The target is a bacterial DNA-binding transcriptional regulator of the PadR family: MREFLRGAVRLHILHHAAEQEIHGAWMTEELARHGYAISPGTLYPTLHRLEAEGLLTSEQRTVDGRVRRVYRATEAGRAALAEDRRALAELARELLPDLD

The starting design is an 80-residue minibinder: GIQDMTIPELEVAVPESRRRYLRLRERLRQALEAFRAVEGGGEPSRRATFALMKALIELMIARSRYRRLAARLRELLAQL

Computed backbone of the complex, before any changes:
């Protein structure tokens, strides 16, 4: 279960970063809106790991007078998102094949 | 916890957990259908994806609980 929840956080990050620039504070609030209460001590290492894997890229930017690190999905990140979405559907199908 | 439950308690809890598991399995089916119906990106795609993930999480938790309760009841009945 803990590994699946980590996968859910990763998928949320990639899904949003593929469509817009995101920053940590925004992502914390967005995850909480979906019922994932993720601490900064979990979220920021996840963002760092995804960037180290080449799935995200980041830069520092001034947003509302504050310097923030903003992230966006790379081409590899978009491919990983598509693969994760396919794996999610496959898992769901495997749990349903015969509604006994 | 489950290890401290009596046979009468388990005889109530096991059927209750099975019904919840079956309801959540149907919800997962519906979420999967909605997910397959959405193409491209944007908010509809995000909503369907997140709904599918939530349905999966809830089902896996409920499935695990049902299986543990049922196994514990079988274990206690085997000791009689």
């Amino acid at each position: 279960m803990r590994e699946f929840l980590r996968g859910a956080v990763r998928l949320h990050i990639l899904h949003h970063a593929a469509e817009q620039e995101i920053h940590g504070a925004w992502m914390t609030e967005e995850l909480a809106r979906h019922g994932y209460a993720i601490s900064p001590g979990t979220l920021y290492p996840t963002l760092h790991r995804l960037e180290a894997e080449g799935l995200l890229t980041s830069e520092q930017r001034t947003v509302d007078g504050r310097v923030r690190r903003v992230y966006r999905a790379t081409e590899a990140g978009r491919a990983a998102l598509a693969e994760d979405r396919r794996a999610l559907a496959e898992l769901a199908r495997e749990l349903l094949p015969d509604l006994d | 916890g489950i290890q401290d439950m009596t046979i009468p308690e388990l005889e109530v809890a096991v059927p209750e957990s099975r019904r919840r598991y079956l309801r959540l399995r149907e919800r997962l089916r519906q979420a999967l259908e909605a997910f397959r119906a959405v193409e491209g990106g944007g908010e509809p795609s995000r909503r369907a994806t997140f709904a599918l993930m939530k349905a999966l999480i809830e089902l896996m938790i409920a499935r695990s609980r049902y299986r543990r309760l049922a196994a514990r009841l079988r274990e206690l009945l085997a000791q009689l």

Two binder helices cover a mostly helical site. Helix 1 lies along the target from R85 to L99. Helix 2 crosses a hydrophobic patch around target F4, A8 and L88 and reaches a more polar area formed by target H12, H15, H16, E19 and H34. All structures and outcomes here come from computation, not from measurement. Each trial is compared with the best design so far, called the reference, and every swap is in the binder.

The thing to know about trial 1, M53L, is that it strengthens the predicted interaction. On helix 2, methionine touches target A8, L11, H12 and L88, while leucine keeps A8 and L88 and picks up F4. Its compact, branched shape may suit this hydrophobic patch better. M53L is carried forward.

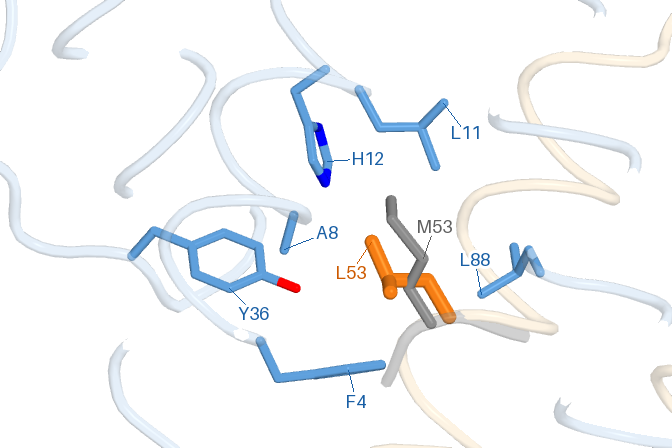
M53L near target F4, A8, L11 and L88, with the old side chain in gray, the new one in orange and target residues in blue. The close-ups each come from a single predicted structure, whose polar contacts are dashed; the description keeps to bonds found in a majority of the models.

In trial 2, the R63V variant's predicted affinity decreases. Arginine on helix 2 only grazes target L95, and valine only grazes target L99. Such light contacts explain little, though binder L59 also loses its packing against target L95. The binder keeps R63.

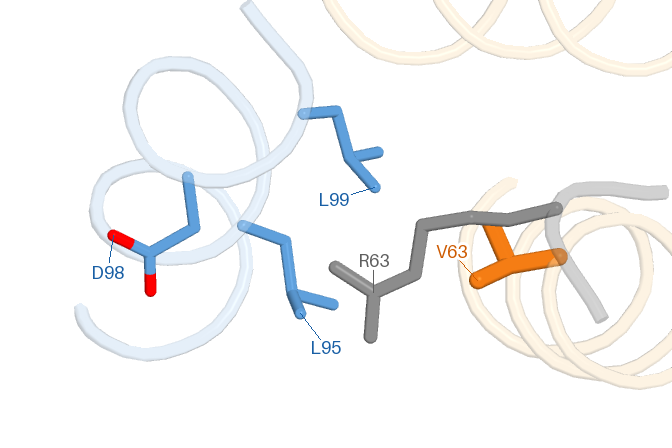
R63V beside target L95, D98 and L99.

Here's the takeaway for trial 3, I57R: predicted binding improves greatly. Like isoleucine, arginine at this helix 2 position lies against target F4, L5 and Y36, but it adds a hydrogen bond to the backbone of target G35. Its long carbon stem probably preserves the packing while its polar tip reaches the loop. I57R joins the reference.

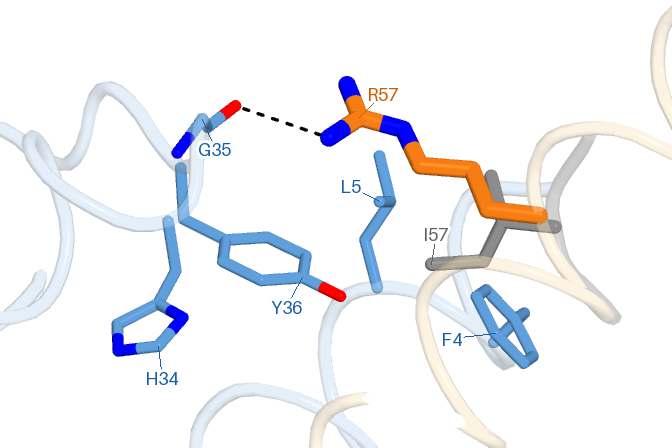
I57R among target F4, L5, G35 and Y36.

With R25Y+R46H+R57L in trial 4, binding is expected to fall far below the reference. Beforehand, binder R25 touches target P97, binder R46 forms a salt bridge with target E19, and binder R57 bonds to target G35. The variant cannot be placed reliably on the target, so its contacts are unknown. Losing those polar links is a plausible cause, but no single swap can be blamed, and none is kept.

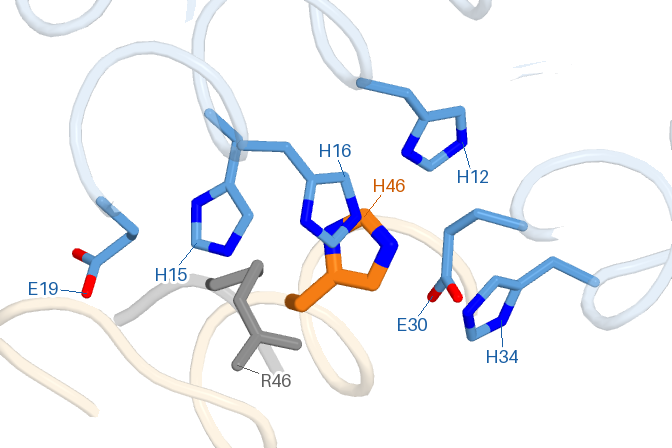
R46H with target H15, H16 and E19.

Trial 5 examines F50V, and the result is a predicted loss of binding. Phenylalanine on helix 2 spreads across target H12, H15, H16 and H34, whereas valine reaches only H12 and H34. A small side chain seems unable to cover this histidine cluster as a broad ring does, so F50 stays.

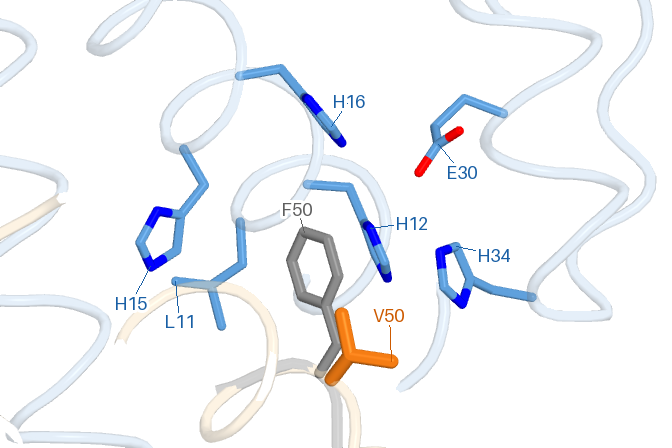
F50V facing target H12, H15, H16 and H34.

Bottom line on trial 6, F35Y+E43V: much poorer predicted binding. On helix 1, tyrosine retains phenylalanine's contacts with target R85 and A89, adds L88 and bonds to the R85 backbone. On helix 2, position 43 goes from brushing target E19 to resting on R85, while binder S45 loses its hydrogen bond to that arginine. The new contacts may come at the cost of disturbing their neighbors. Both swaps are dropped.

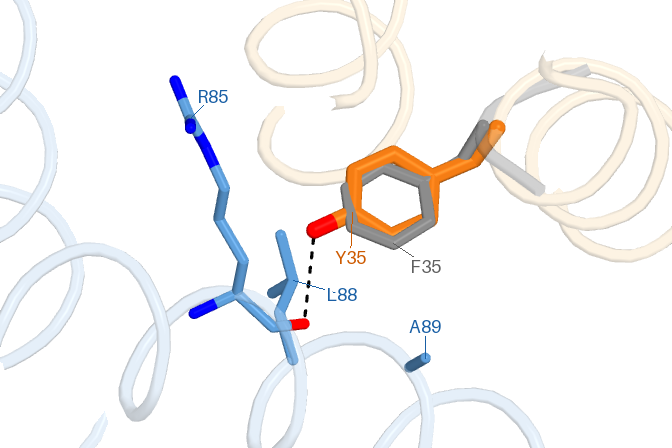
F35Y next to target R85, L88 and A89.

What to know about trial 7, L53A, is that it weakens the modelled interaction. In the reference, leucine touches target F4, A8, L11 and L88; alanine reaches only L88. A lone methyl group likely leaves a gap in the hydrophobic patch, and leucine is retained.

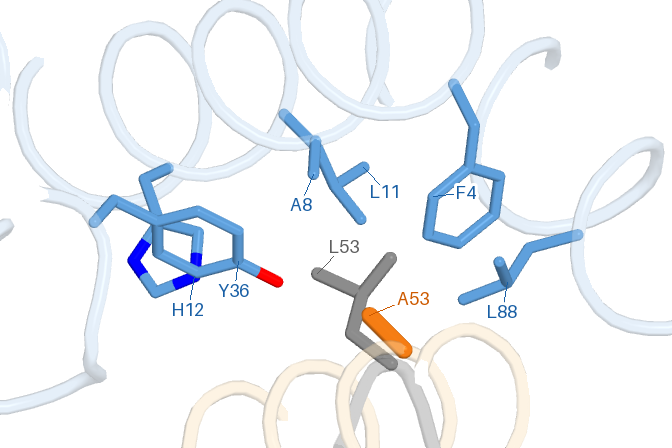
L53A amid target F4, A8, L11 and L88.

The computed affinity of F35H+E43K, trial 8, drops sharply. Histidine keeps phenylalanine's contact with target R85 but loses A89. Lysine finds no stable partner where glutamate had skimmed target E19. Hydrogen bonds from binder S45 and T49 to target R85 and H15, respectively, also disappear, suggesting that the pair unsettles this end of the interface. The reference stands.

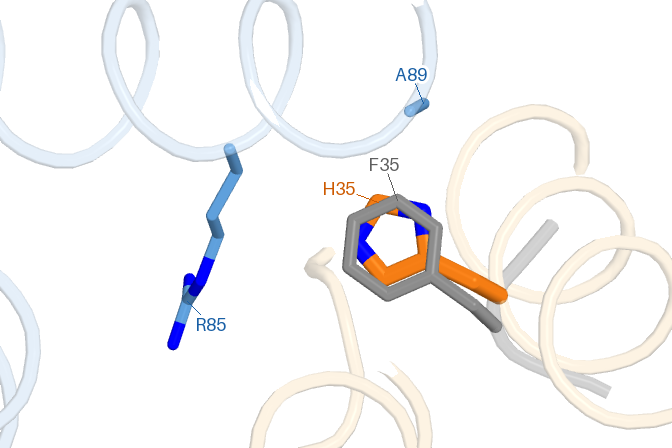
F35H beside target R85 and A89.

The takeaway for trial 9, F35V+F50Y: predicted binding deteriorates badly. Valine hardly reaches target R85 and gives up A89. Tyrosine still lies against target H12 and H34, but trades packing on H15 and H16 for a hydrogen bond to H16. Thinner packing at either position could be responsible, and neither swap is adopted.

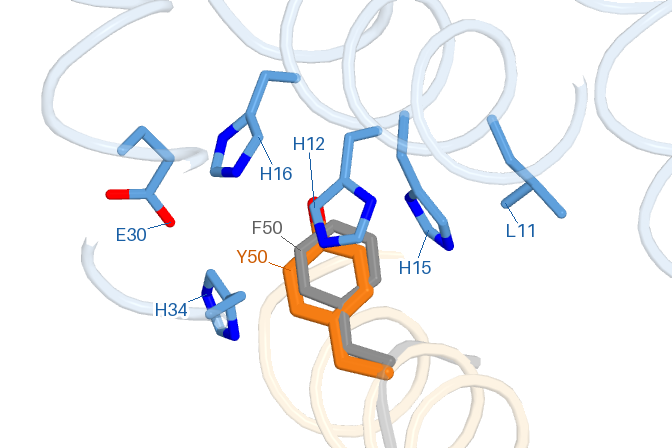
F50Y among target H12, H15, H16 and H34.

Once R36E+L56V is made in trial 10, binding is expected to increase. On helix 1, arginine had put a positive charge near target R93, and glutamate turns that likely repulsion into a salt bridge. On helix 2, valine keeps leucine's contacts with target F4, L91 and A92 and exchanges L88 for L95. The charge reversal is an appealing explanation, but the swaps are not tested separately. Both enter the reference.

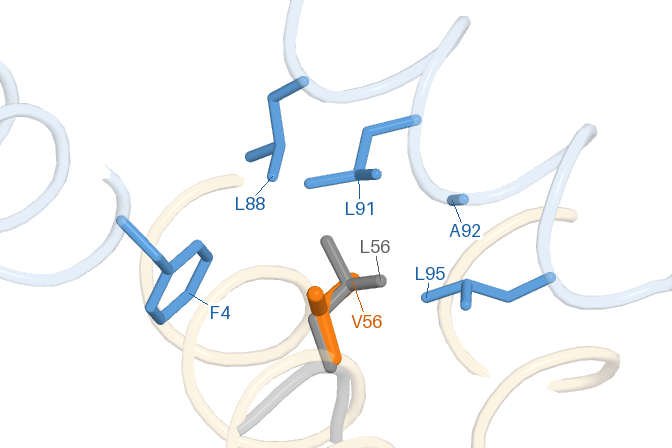
L56V with target F4, L88, L91, A92 and L95.

Trial 11 looks at L59Y, and the predicted result is parity with the reference. Tyrosine on helix 2 settles against target L95, which leucine only brushes. Meanwhile, binder L28 loses target A92 and binder V56 loses target L91, so the changes may cancel. The reference is unchanged.

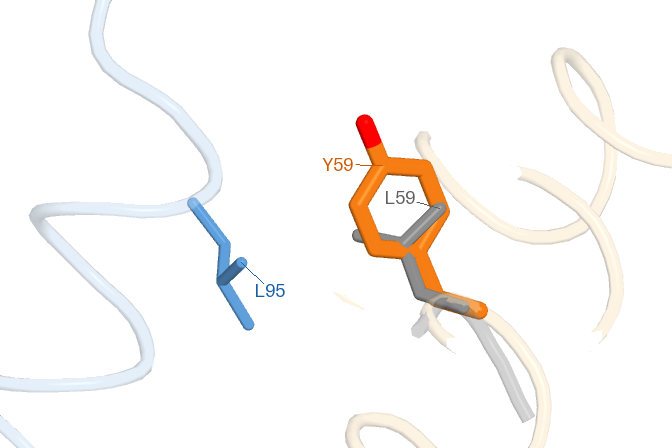
L59Y alongside target L95.

The thing to know about R29S, trial 12, is that it leaves the predicted interaction about the same. Arginine and serine both touch target L96 from helix 1, which suggests that this contact needs neither length nor positive charge. R29 remains in the binder.

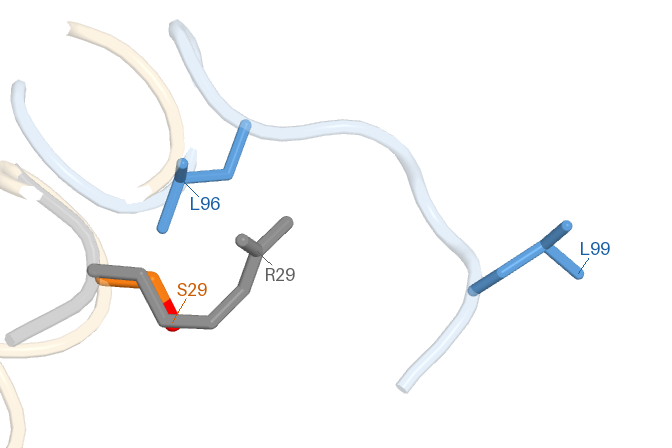
R29S near target L96 and L99.

In trial 13, the E36D+F50L variant's modelled affinity decreases. Aspartate preserves the salt bridge with target R93, but leucine touches only H12 in the target's histidine cluster. Lost ring coverage is the likelier cause, in line with F50V, although the shorter acid could contribute. The pair is set aside.

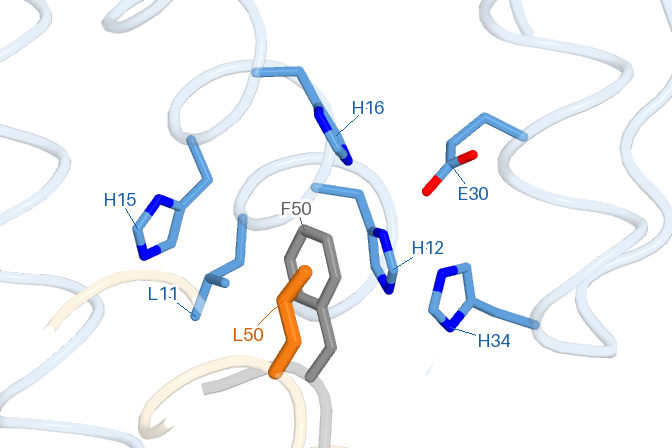
F50L facing target H12, H15, H16 and H34.

Here's the takeaway for trial 14, L28M: predicted binding holds steady. Methionine on helix 1 meets target A92, L95 and L96, just as leucine does. This surface appears to accept either hydrophobic shape, and the reference keeps leucine.

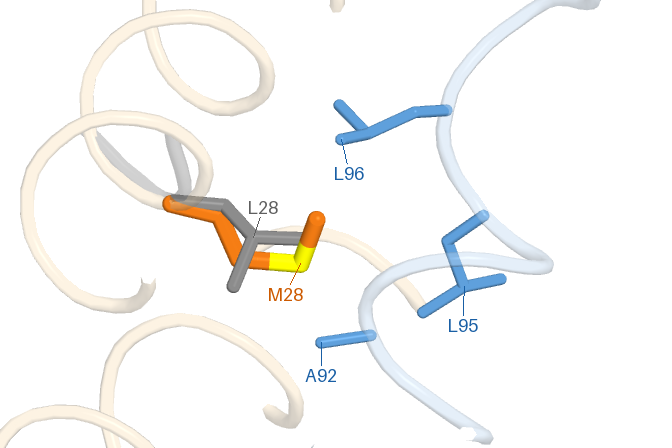
L28M beside target A92, L95 and L96.

With R29M+S45L+R46V in trial 15, binding is expected to decrease steeply. Methionine still touches target L96. On helix 2, leucine replaces serine's hydrogen bond to target R85 with packing, and valine sits against target H12 and H34, giving up arginine's contacts with H15, H16 and E19. The whole binder shifts, perhaps partly because the salt bridge is gone, so the individual effects are hard to separate. None is carried forward.

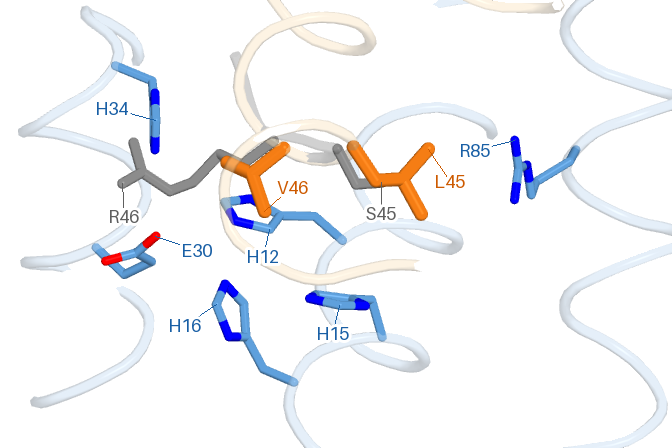
R46V and S45L near target H12, H34 and R85, with the old binder laid onto the new pose.

For L53A+R57M+M60L in trial 16, the computed result is a loss of binding. Alanine again reaches only target L88. Methionine at 57 keeps target F4 and Y36 but loses L5 and the bond to G35. Further along helix 2, leucine at 60 keeps target M1 and trades F4 for L95. L53A was already unfavorable alone, so the share of the other swaps is unclear. The reference stays put.

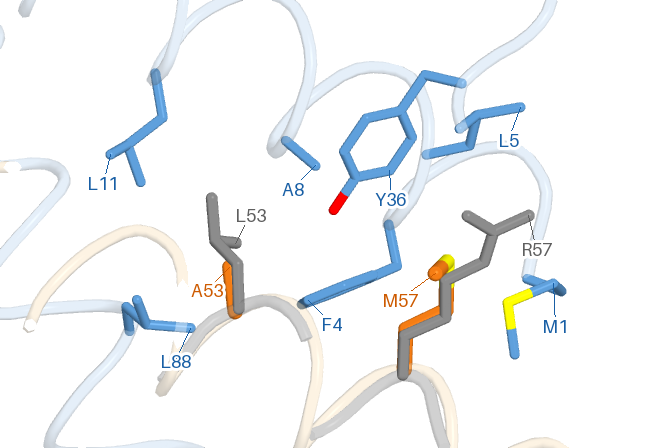
R57M and L53A with target F4, L5, A8, Y36 and L88.

Bottom line on trial 17, R57W: poorer predicted binding. Tryptophan leans on target M1 and F4, abandoning L5, Y36 and the hydrogen bond to G35. Bulk apparently cannot replace a flexible chain with a polar tip, so arginine stays.

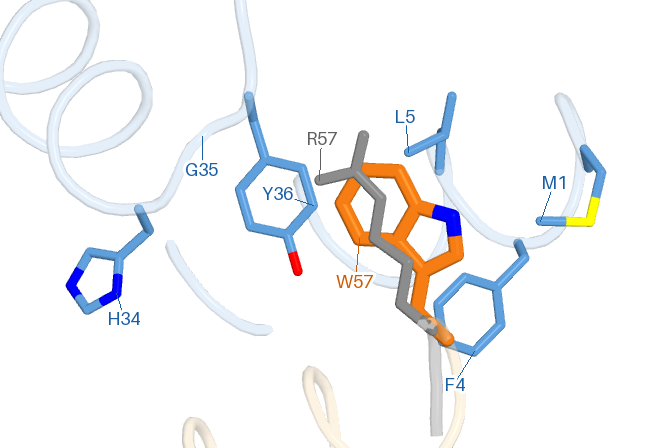
R57W among target M1, F4, L5, G35 and Y36.

What to know about trial 18, R46Y, is that it weakens the predicted interaction. Tyrosine keeps target H15 but loses H16 and the salt bridge with E19, and binder T49 also comes away from target H15. A neutral ring seems a poor substitute for a positive charge beside that glutamate. Arginine is retained.

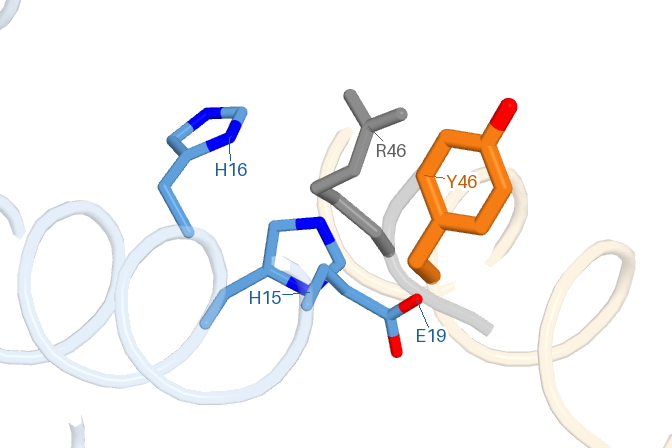
R46Y next to target H15, H16 and E19.

In trial 19, the Y21A+S45A+L59Y variant's predicted affinity increases. On helix 1, alanine at 21 touches target L99, where tyrosine had no lasting contact. Tyrosine at 59 packs against target L95 and L99, where leucine only skimmed L95. Alanine at 45 gives up the hydrogen bond to target R85.

Elsewhere, binder R18 forms a salt bridge with target D100, binder L22 meets target L99, and binder R25 bonds to the backbone of target L96. Since L59Y alone made little difference, the gain appears to need at least one of its companions; a smaller residue at 21 may let the target's tail settle closer. All three swaps are kept.

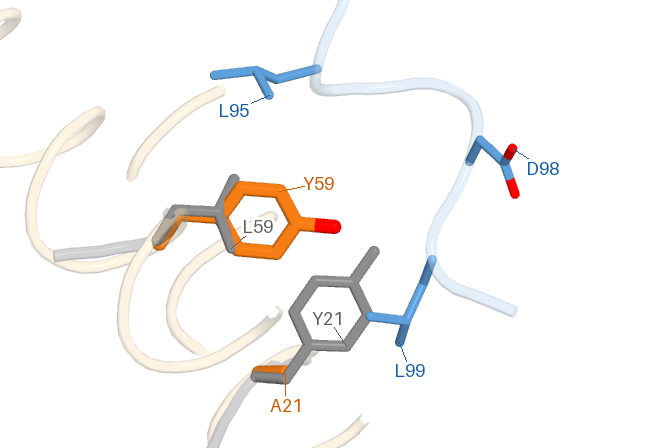
L59Y and Y21A near target L95, D98 and L99.

The best design overall is Y21A+R36E+S45A+M53L+L56V+I57R+L59Y, which is predicted to bind far better than the start and has a confidently modelled interface: GIQDMTIPELEVAVPESRRRALRLRERLRQALEAFEAVEGGGEPARRATFALLKAVREYMIARSRYRRLAARLRELLAQL

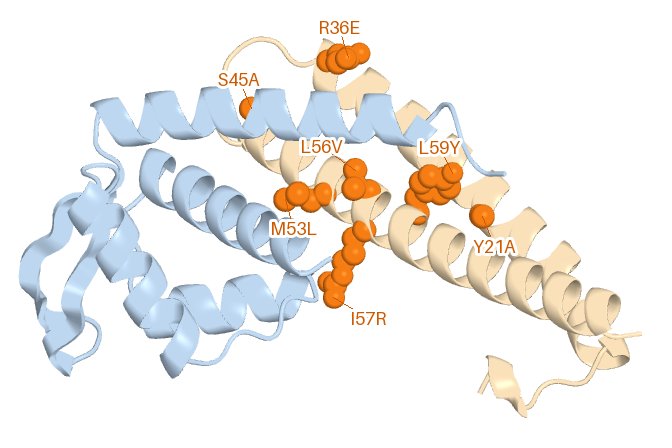
The final complex, with the target in pale blue, the binder in pale orange and side chains that differ from the start as orange spheres.

So what does this target want from a binder? Along helix 2, the predictions favor arginine at 46 to pair with target E19, phenylalanine at 50 to cover the histidine cluster, leucine at 53 to fill the hydrophobic patch, and arginine at 57 to pack while bonding to the backbone of target G35. Each preference is supported by a swap made alone.

Evidence from combined swaps is less direct. It favors phenylalanine at binder position 35 against target R85 and A89, and an acid at 36 opposite target R93 together with valine at 56. It also favors a small residue at 21 and tyrosine at 59 around target L99, in a design that does without serine's hydrogen bond at 45. Binder positions 28 and 29 look more forgiving, accepting methionine and serine respectively.

The predictions argue against shrinking the binder's side chains at 50 or 53, replacing its arginines at 46 or 57, or putting valine at 63, and every combination that replaces its F35 fares much worse.